Biochemist: Which surface of the target does this antibody Fv cover? The target is a DUF6508 domain-containing protein from Nitriliruptor.

Target: MSETIAGNTGYLGYTGGWAPVCALIEPLERDEPDAIQRLLREAHRSGLVTSFDWPTWMTGRGRELSGHPEQIAGATLEECRRLLVAHVRRDRFVTGHLRAMIDGGEVPTILRRAAELTGNA

Starting Fv: VH: EVQLVESGGGLVQPGGSLRLSCAASGFDIEFRNVHWVRQAPGQGLEWVAYIYGLDGDTSYADSVKGRFTISADTSKNTAYLQMNSLRAEDTAVYYCARTNSRAPSWDSTISFAYWGQGTLVTVSS VL: DIQMTQSPSSLSASVGDRVTITCRASQSISNDLAWYQQKPGKAPKLLIYSTSSLESGVPSRFSGSRSGTDFTLTISSLQPEDFATYYCQQDYRKKIRFTFGQGTKVEIK

The predicted pose of the binder on its target:
Amino acid sequence: MSETIAGNTGYLGYTGGWAPVCALIEPLERDEPDAIQRLLREAHRSGLVTSFDWPTWMTGRGRELSGHPEQIAGATLEECRRLLVAHVRRDRFVTGHLRAMIDGGEVPTILRRAAELTGNA
Amino acid sequence: EVQLVESGGGLVQPGGSLRLSCAASGFDIEFRNVHWVRQAPGQGLEWVAYIYGLDGDTSYADSVKGRFTISADTSKNTAYLQMNSLRAEDTAVYYCARTNSRAPSWDSTISFAYWGQGTLVTVSS
Amino acid sequence: DIQMTQSPSSLSASVGDRVTITCRASQSISNDLAWYQQKPGKAPKLLIYSTSSLESGVPSRFSGSRSGTDFTLTISSLQPEDFATYYCQQDYRKKIRFTFGQGTKVEIK
Repeated sequence: MSETIAGNTGYLGYTGGWAPVCALIEPLERDEPDAIQRLLREAHRSGLVTSFDWPTWMTGRGRELSGHPEQIAGATLEECRRLLVAHVRRDRFVTGHLRAMIDGGEVPTILRRAAELTGNA
Repeated sequence: EVQLVESGGGLVQPGGSLRLSCAASGFDIEFRNVHWVRQAPGQGLEWVAYIYGLDGDTSYADSVKGRFTISADTSKNTAYLQMNSLRAEDTAVYYCARTNSRAPSWDSTISFAYWGQGTLVTVSS
Repeated sequence: DIQMTQSPSSLSASVGDRVTITCRASQSISNDLAWYQQKPGKAPKLLIYSTSSLESGVPSRFSGSRSGTDFTLTISSLQPEDFATYYCQQDYRKKIRFTFGQGTKVEIK
């Protein structure tokens, strides 16, 4: 499922890894059954969830993005990935974190920006 | 109701091995970290390790790195702590634990709201 | 690593007394501190998270506060069931590495 992560280009240059995740925007906003579990599984399956020092990153660049939809609207694809991963990883420790970030609009904003950048809008 | 039940404690000689189990119910360990925290007799609490069931992400305290391995079987909703090269200072009650279910803000302190009853490991000649 | 130093190590108090337990962090940890109660033979019980937020079901006689790197747990009127050991815990600026204080034993006279 990570066929496009290896830097494949051309008409498939926008990664299929983001496509299944971005397809979840409306299910997440409608609070469909298991939508968050599907987000977690697709983000992991697609190779988007990697290890990095997300707590530190969230005190710097992540802080500038989180809670600021206008900043997220101008974010790079890697910044979208990191911010999503920070929320995914925090949710492992704090039940309801992703639900709150979806209800507040942050996760949908990240995914819409990523969809724009990858041609999945 | 969230419940965590440890088992597998016992008496073992220094250099020996033991495997602890933490059977979870009321939540899915595939989508939530499970932690081990230990307490030596008459001593305070020491965090040991966690695992995330979906991708197998782990972290360990320096005191146990290289000797302990945490794992999970998501089909049984059970986490395991494999303890090798045991030392006298590993003698403790071992608790499995899970973090709180509240998030008043995204940056709230990660703290342990759910604990099992503990299982005693004694490392003695 | 961040060290958490609790004081006193133990104290004796009477029912109705105001009890204060202090936890000092070796460096700034913002409000990233929790308090636990542990009775003999039992697992710890979370009382307070994020310095001052009461966990559900915890009596209002428990409160938490901070001044710089000094954190305080207060029991406004000690009850017989409050005989226990109390631990602080932090999780700040790390790859989810958790450090506990050494504990404060509260004994009822």

Structural biologist: A mostly helical, arginine-rich surface. The heavy chain meets Gln37, Leu40, Arg41 and His44, and much of the stretch from Arg89 to His97, while both chains surround Phe93. Antibody residues carry H: or L:, target residues have no prefix, and numbering is sequential along each chain. All structures and binding outcomes here are predictions, not measurements.

Biochemist: What does H:E30W do? In CDR-H1, H:Glu30 forms a salt bridge with Arg41.

Structural biologist: It is predicted to be harmful. Tryptophan only grazes Arg41, and its bulk probably cannot make up for the lost charge pair.

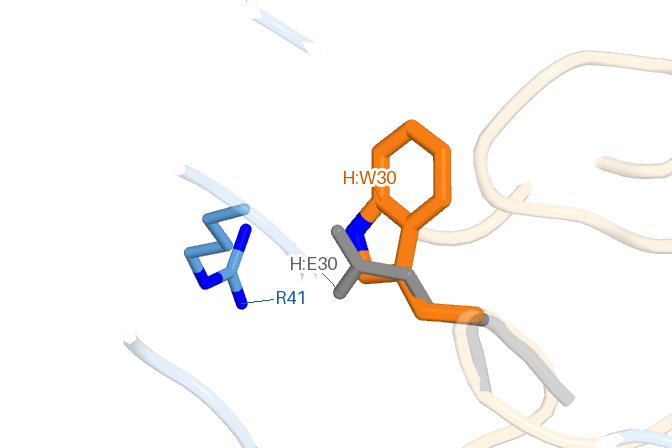
H:E30W beside Arg41, with the old side chain gray, the new one orange and target residues blue. These views use one predicted model apiece and draw its polar contacts as dashes; the discussion ignores those that don't recur across predictions.

Biochemist: And H:H35Y+H:D57N? H:His35 rests against Phe93, and H:Asp57 pairs with Arg89 and Arg92.

Structural biologist: Computed binding goes down sharply, so the starting design remains the parent. No reliable pose emerges. Neutralizing the aspartate or crowding Phe93 could each be responsible.

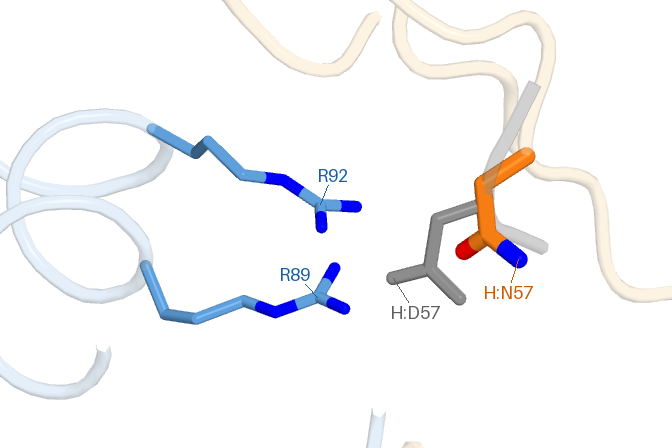
H:D57N with Arg89 and Arg92.

Biochemist: What about H:F31Y+H:R32Q? H:Phe31 lies against Gln37, Leu40 and Arg41, while H:Arg32 touches Arg92 and hydrogen-bonds to the Asp91 backbone.

Structural biologist: This design ranks higher and becomes the parent. H:Tyr31 still covers Gln37 and Leu40 and hydrogen-bonds to Arg41. H:Gln32 bonds to Thr95 and the Arg92 backbone, and H:Asp107 gains a salt bridge to Arg63. Shedding a positive charge near so many arginines may contribute, but neither substitution can be credited alone.

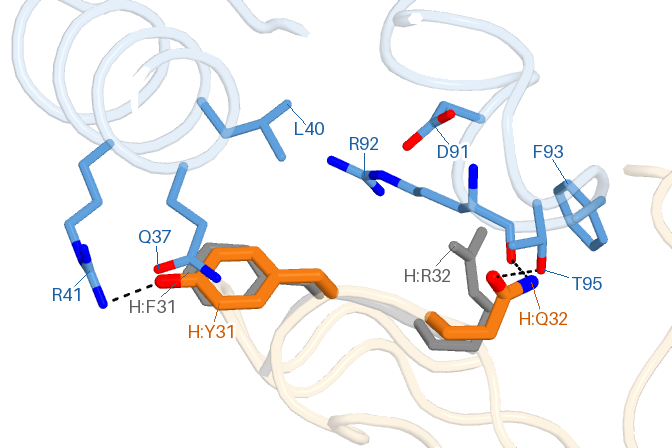
H:F31Y+H:R32Q with Gln37, Leu40, Arg41, Asp91, Arg92 and Thr95.

Biochemist: In CDR-H3, H:Ser101 contacts Thr95 and H:Ser108 brushes Arg90. How does H:S101L+H:S108E fare?

Structural biologist: It ranks far lower. Leucine meets Arg90, Phe93 and Val94, with a backbone bond to Phe93, but glutamate finds no lasting partner. H:His35 and H:Tyr50 lose Phe93, and H:Asp55 loses its Arg92 salt bridge, suggesting that the local gains displace the wider interface.

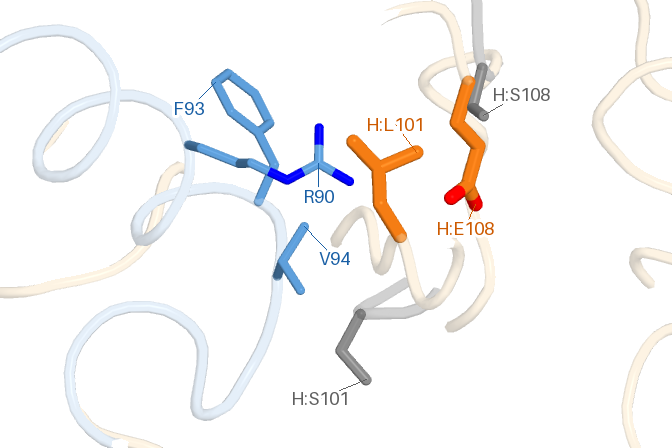
H:S101L+H:S108E near Arg90, Phe93 and Val94, with the parent overlaid on the new pose.

Biochemist: And H:Y31R+H:I110P? That replaces the tyrosine at Gln37, Leu40 and Arg41, plus an isoleucine against Phe93.

Structural biologist: It is expected to hurt badly, and the complex cannot be modelled with confidence. Arginine might repel Arg41, or proline might distort CDR-H3.

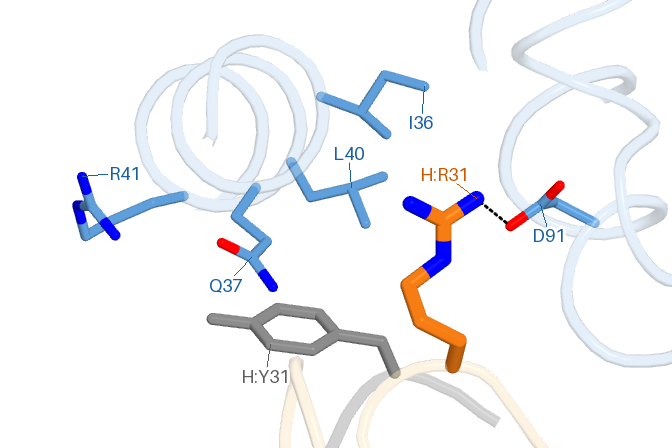
H:Y31R with Ile36, Gln37, Leu40, Arg41 and Asp91.

Biochemist: In CDR-H2, H:Tyr52 lies against Arg92. What happens with H:Y52F?

Structural biologist: It underperforms in silico. Phenylalanine still meets Arg92, so the contacts do not explain the drop. The hydroxyl may suit these polar surroundings.

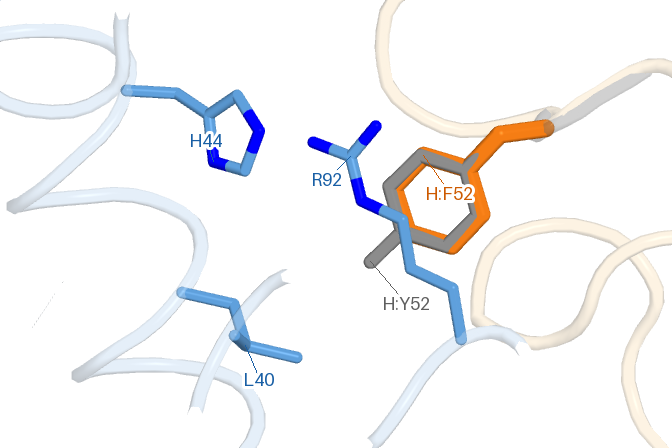
H:Y52F with Leu40, His44 and Arg92.

Biochemist: What of H:Y52F+L:F98L, which also changes a CDR-L3 ring touching Phe93?

Structural biologist: That ranks far below the parent, with no dependable pose. Since H:Y52F alone costs less, L:F98L probably adds damage, perhaps by leaving Phe93 less enclosed.

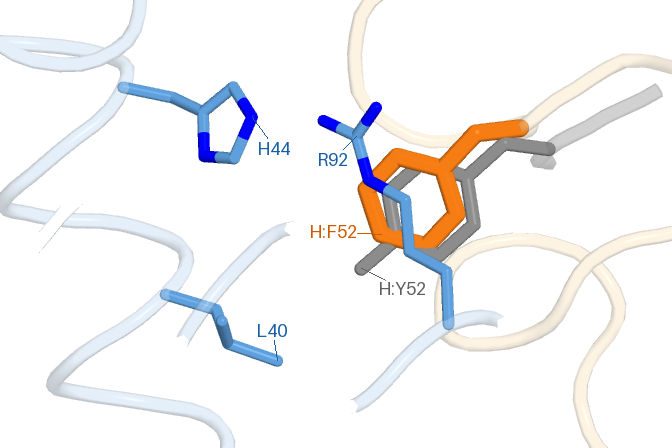
H:Y52F from the paired design, with Leu40, His44 and Arg92.

Biochemist: How about H:Y31M+H:S105A? H:Tyr31 hydrogen-bonds to Arg41, and the H:Ser105 backbone to Arg90.

Structural biologist: The pair is predicted to be very harmful. Alanine preserves the backbone bond, and methionine still covers Gln37 and Leu40. However, the Arg41 bond and the bridge from H:Asp107 to Arg63 both disappear, which may account for the decline.

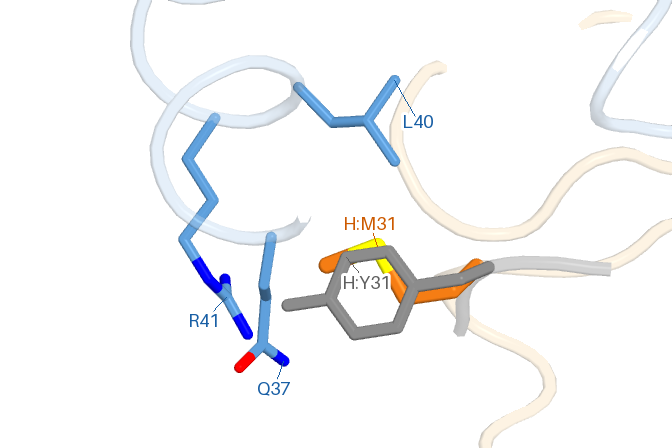
H:Y31M with Gln37, Leu40 and Arg41.

Biochemist: And H:H35I+H:N100Y? H:His35 contacts Phe93, while H:Asn100 skims Phe93, Val94 and Thr95.

Structural biologist: Computed binding goes down steeply, and the Fv's placement is uncertain. Either substitution could misshape the space that receives Phe93.

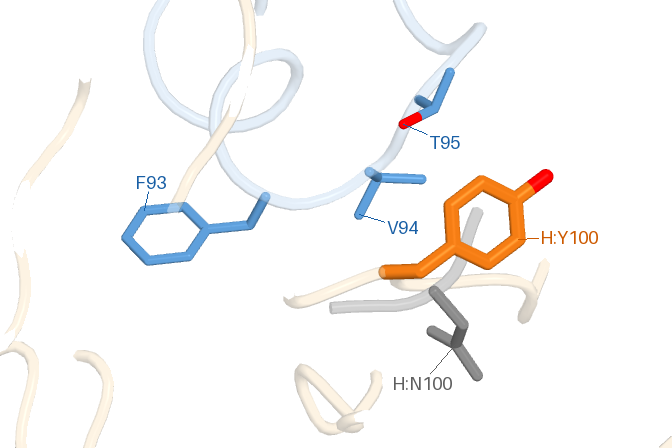
H:N100Y near Phe93, Val94 and Thr95, overlaid on the parent's pose.

Biochemist: H:Leu54 sits against Leu40, Arg41 and His44, and L:Ile96 against Trp54, Pro55 and Phe93. What does H:L54Y+L:I96G do?

Structural biologist: It greatly underperforms in silico and yields no trustworthy complex. Tyrosine may be too large against that helix, while glycine removes a hydrophobic side chain altogether.

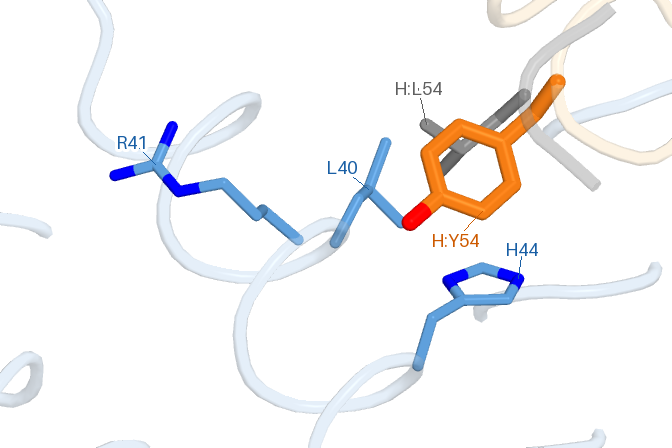
H:L54Y with Leu40, Arg41 and His44.

Biochemist: And H:Y50R+H:Y52L? Those tyrosines contact Phe93 and Arg92, respectively.

Structural biologist: This is expected to hurt severely, again without a credible pose. Losing two aromatic rings and adding positive charge near the target's arginines are both plausible causes.

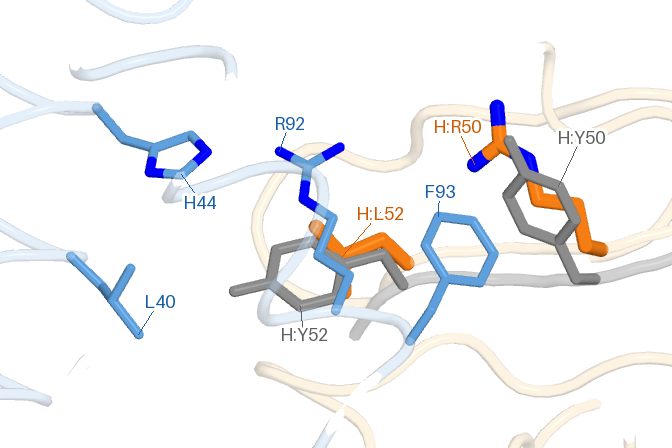
H:Y50R+H:Y52L with Leu40, His44, Arg92 and Phe93.

Biochemist: What about H:N100V, at the asparagine that lightly touches Phe93, Val94 and Thr95?

Structural biologist: It is predicted to be helpful and is carried forward. Valine itself only brushes Phe93 and Val94, but H:Ser101 gains a hydrogen bond to Arg90, and H:Trp106 one to Ser66. The benefit may be indirect, through the conformation of CDR-H3.

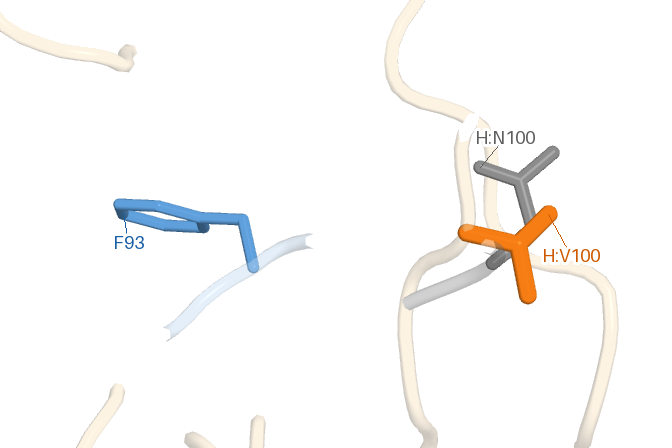
H:N100V beside Phe93.

Biochemist: And H:N33T+H:V100D? H:Asn33 lies against Arg92 and shares a backbone hydrogen bond with it, while H:Val100 has just those glancing contacts.

Structural biologist: Computed binding goes up, making this the parent. H:Thr33 keeps those interactions, adds another bond to the Arg92 backbone and touches Phe93. H:Asp100 bonds backbone to backbone with Phe93, and to both the backbone and side chain of Thr95. H:Gln32 loses Thr95 and L:Phe98 loses Phe93, but the added hydrogen bonds plausibly outweigh that. The credit belongs to the pair.

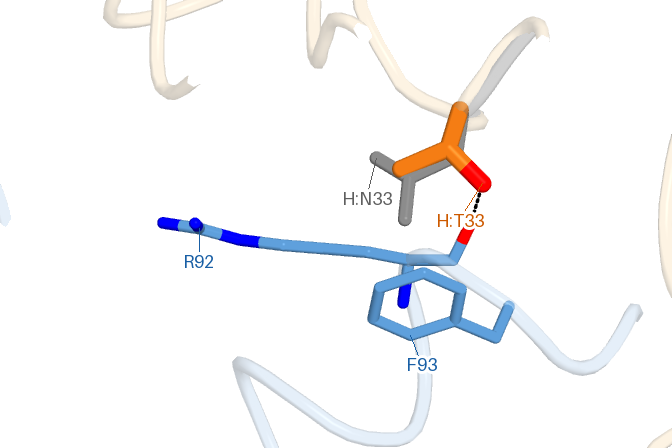
H:N33T with Arg92 and Phe93.

Biochemist: How does H:W106E+L:R93M compare? H:Trp106 contacts Trp54, Met58, Ala86, His87 and Arg90 and bonds to Ser66, while L:Arg93 grazes Pro55 and Thr59.

Structural biologist: It ranks lower. Glutamate holds no stable contact, and methionine rests on Thr56. The likely cost is the broad indole surface, which a small charged group cannot replace.

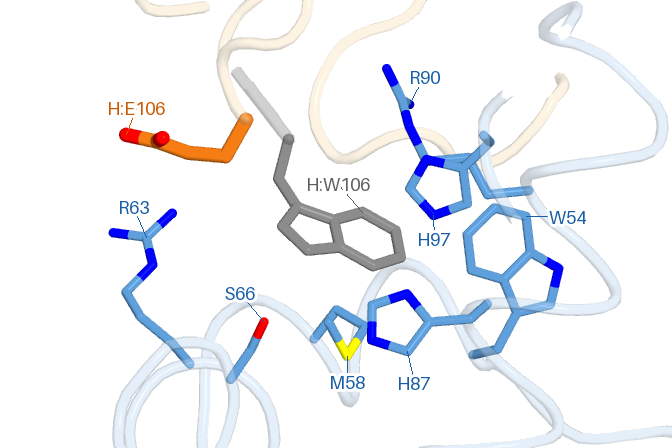
H:W106E with Trp54, Met58, Arg63, Ser66, His87, Arg90 and His97.

Biochemist: And L:R93M alone, at the fringe by Pro55 and Thr59?

Structural biologist: It is predicted to be harmless, ranking about level, and the parent stays. Methionine makes no persistent contact here. That points to H:W106E as the source of the previous loss.

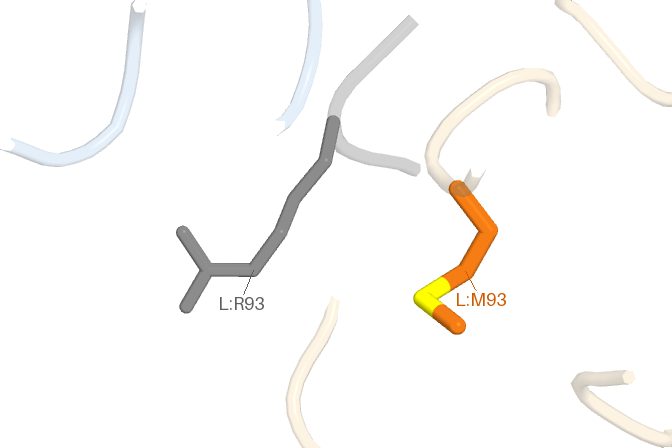
L:R93M, with the parent overlaid on the new pose.

Biochemist: Its neighbour L:Lys94 just reaches Pro55. What does L:K94V do?

Structural biologist: Computed binding is essentially unchanged, and the substitution is not kept. Valine touches Asp53, an edge contact that apparently adds little.

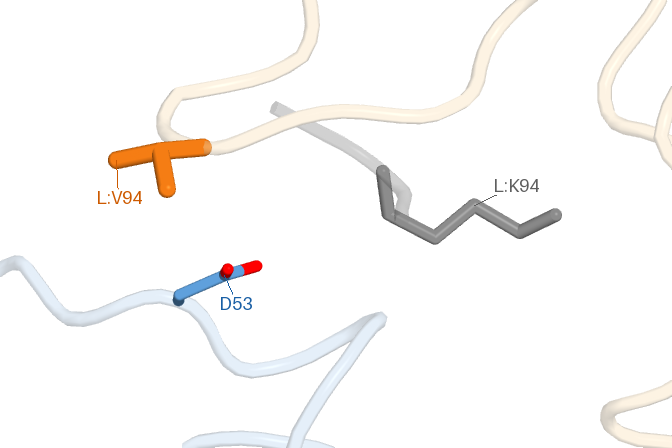
L:K94V near Asp53, with the parent overlaid on the new pose.

Biochemist: Which design ranks highest overall?

Structural biologist: The one carrying H:F31Y+H:R32Q+H:N33T+H:N100D. It far outperforms the start in silico, and its interface is predicted with confidence.

Its sequence: VH: EVQLVESGGGLVQPGGSLRLSCAASGFDIEYQTVHWVRQAPGQGLEWVAYIYGLDGDTSYADSVKGRFTISADTSKNTAYLQMNSLRAEDTAVYYCARTDSRAPSWDSTISFAYWGQGTLVTVSS VL: DIQMTQSPSSLSASVGDRVTITCRASQSISNDLAWYQQKPGKAPKLLIYSTSSLESGVPSRFSGSRSGTDFTLTISSLQPEDFATYYCQQDYRKKIRFTFGQGTKVEIK

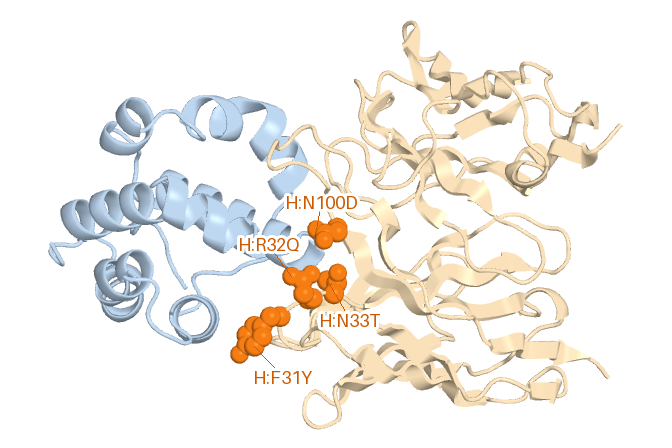
The whole final complex, with the target pale blue, the Fv pale orange and side chains that differ from the start as orange spheres.

Biochemist: So what does this target want from a binder?

Structural biologist: The predictions favor acidic side chains placed to meet its arginines: H:Glu30 at Arg41, H:Asp55 at Arg92, H:Asp57 at Arg89 and Arg92, and H:Asp107 at Arg63. They also favor polar residues that hydrogen-bond along Asp91 to Thr95, as H:Gln32, H:Thr33 and H:Asp100 do, and tyrosines at H:31 and H:52.

For packing, the best model surrounds Phe93 with H:His35, H:Tyr50, H:Ile110 and L:Ile96, sets H:Leu54 against the Leu40 helix, and keeps a large aromatic at H:106. L:Arg93 and L:Lys94 appear tolerant of change.

The predictions argue against removing salt bridges or trading that tryptophan for a charge. Every design that replaces H:His35, H:Tyr50, H:Ile110, L:Ile96 or L:Phe98 ranks far lower, so the surroundings of Phe93 look best preserved, although each of those designs also carries a second substitution.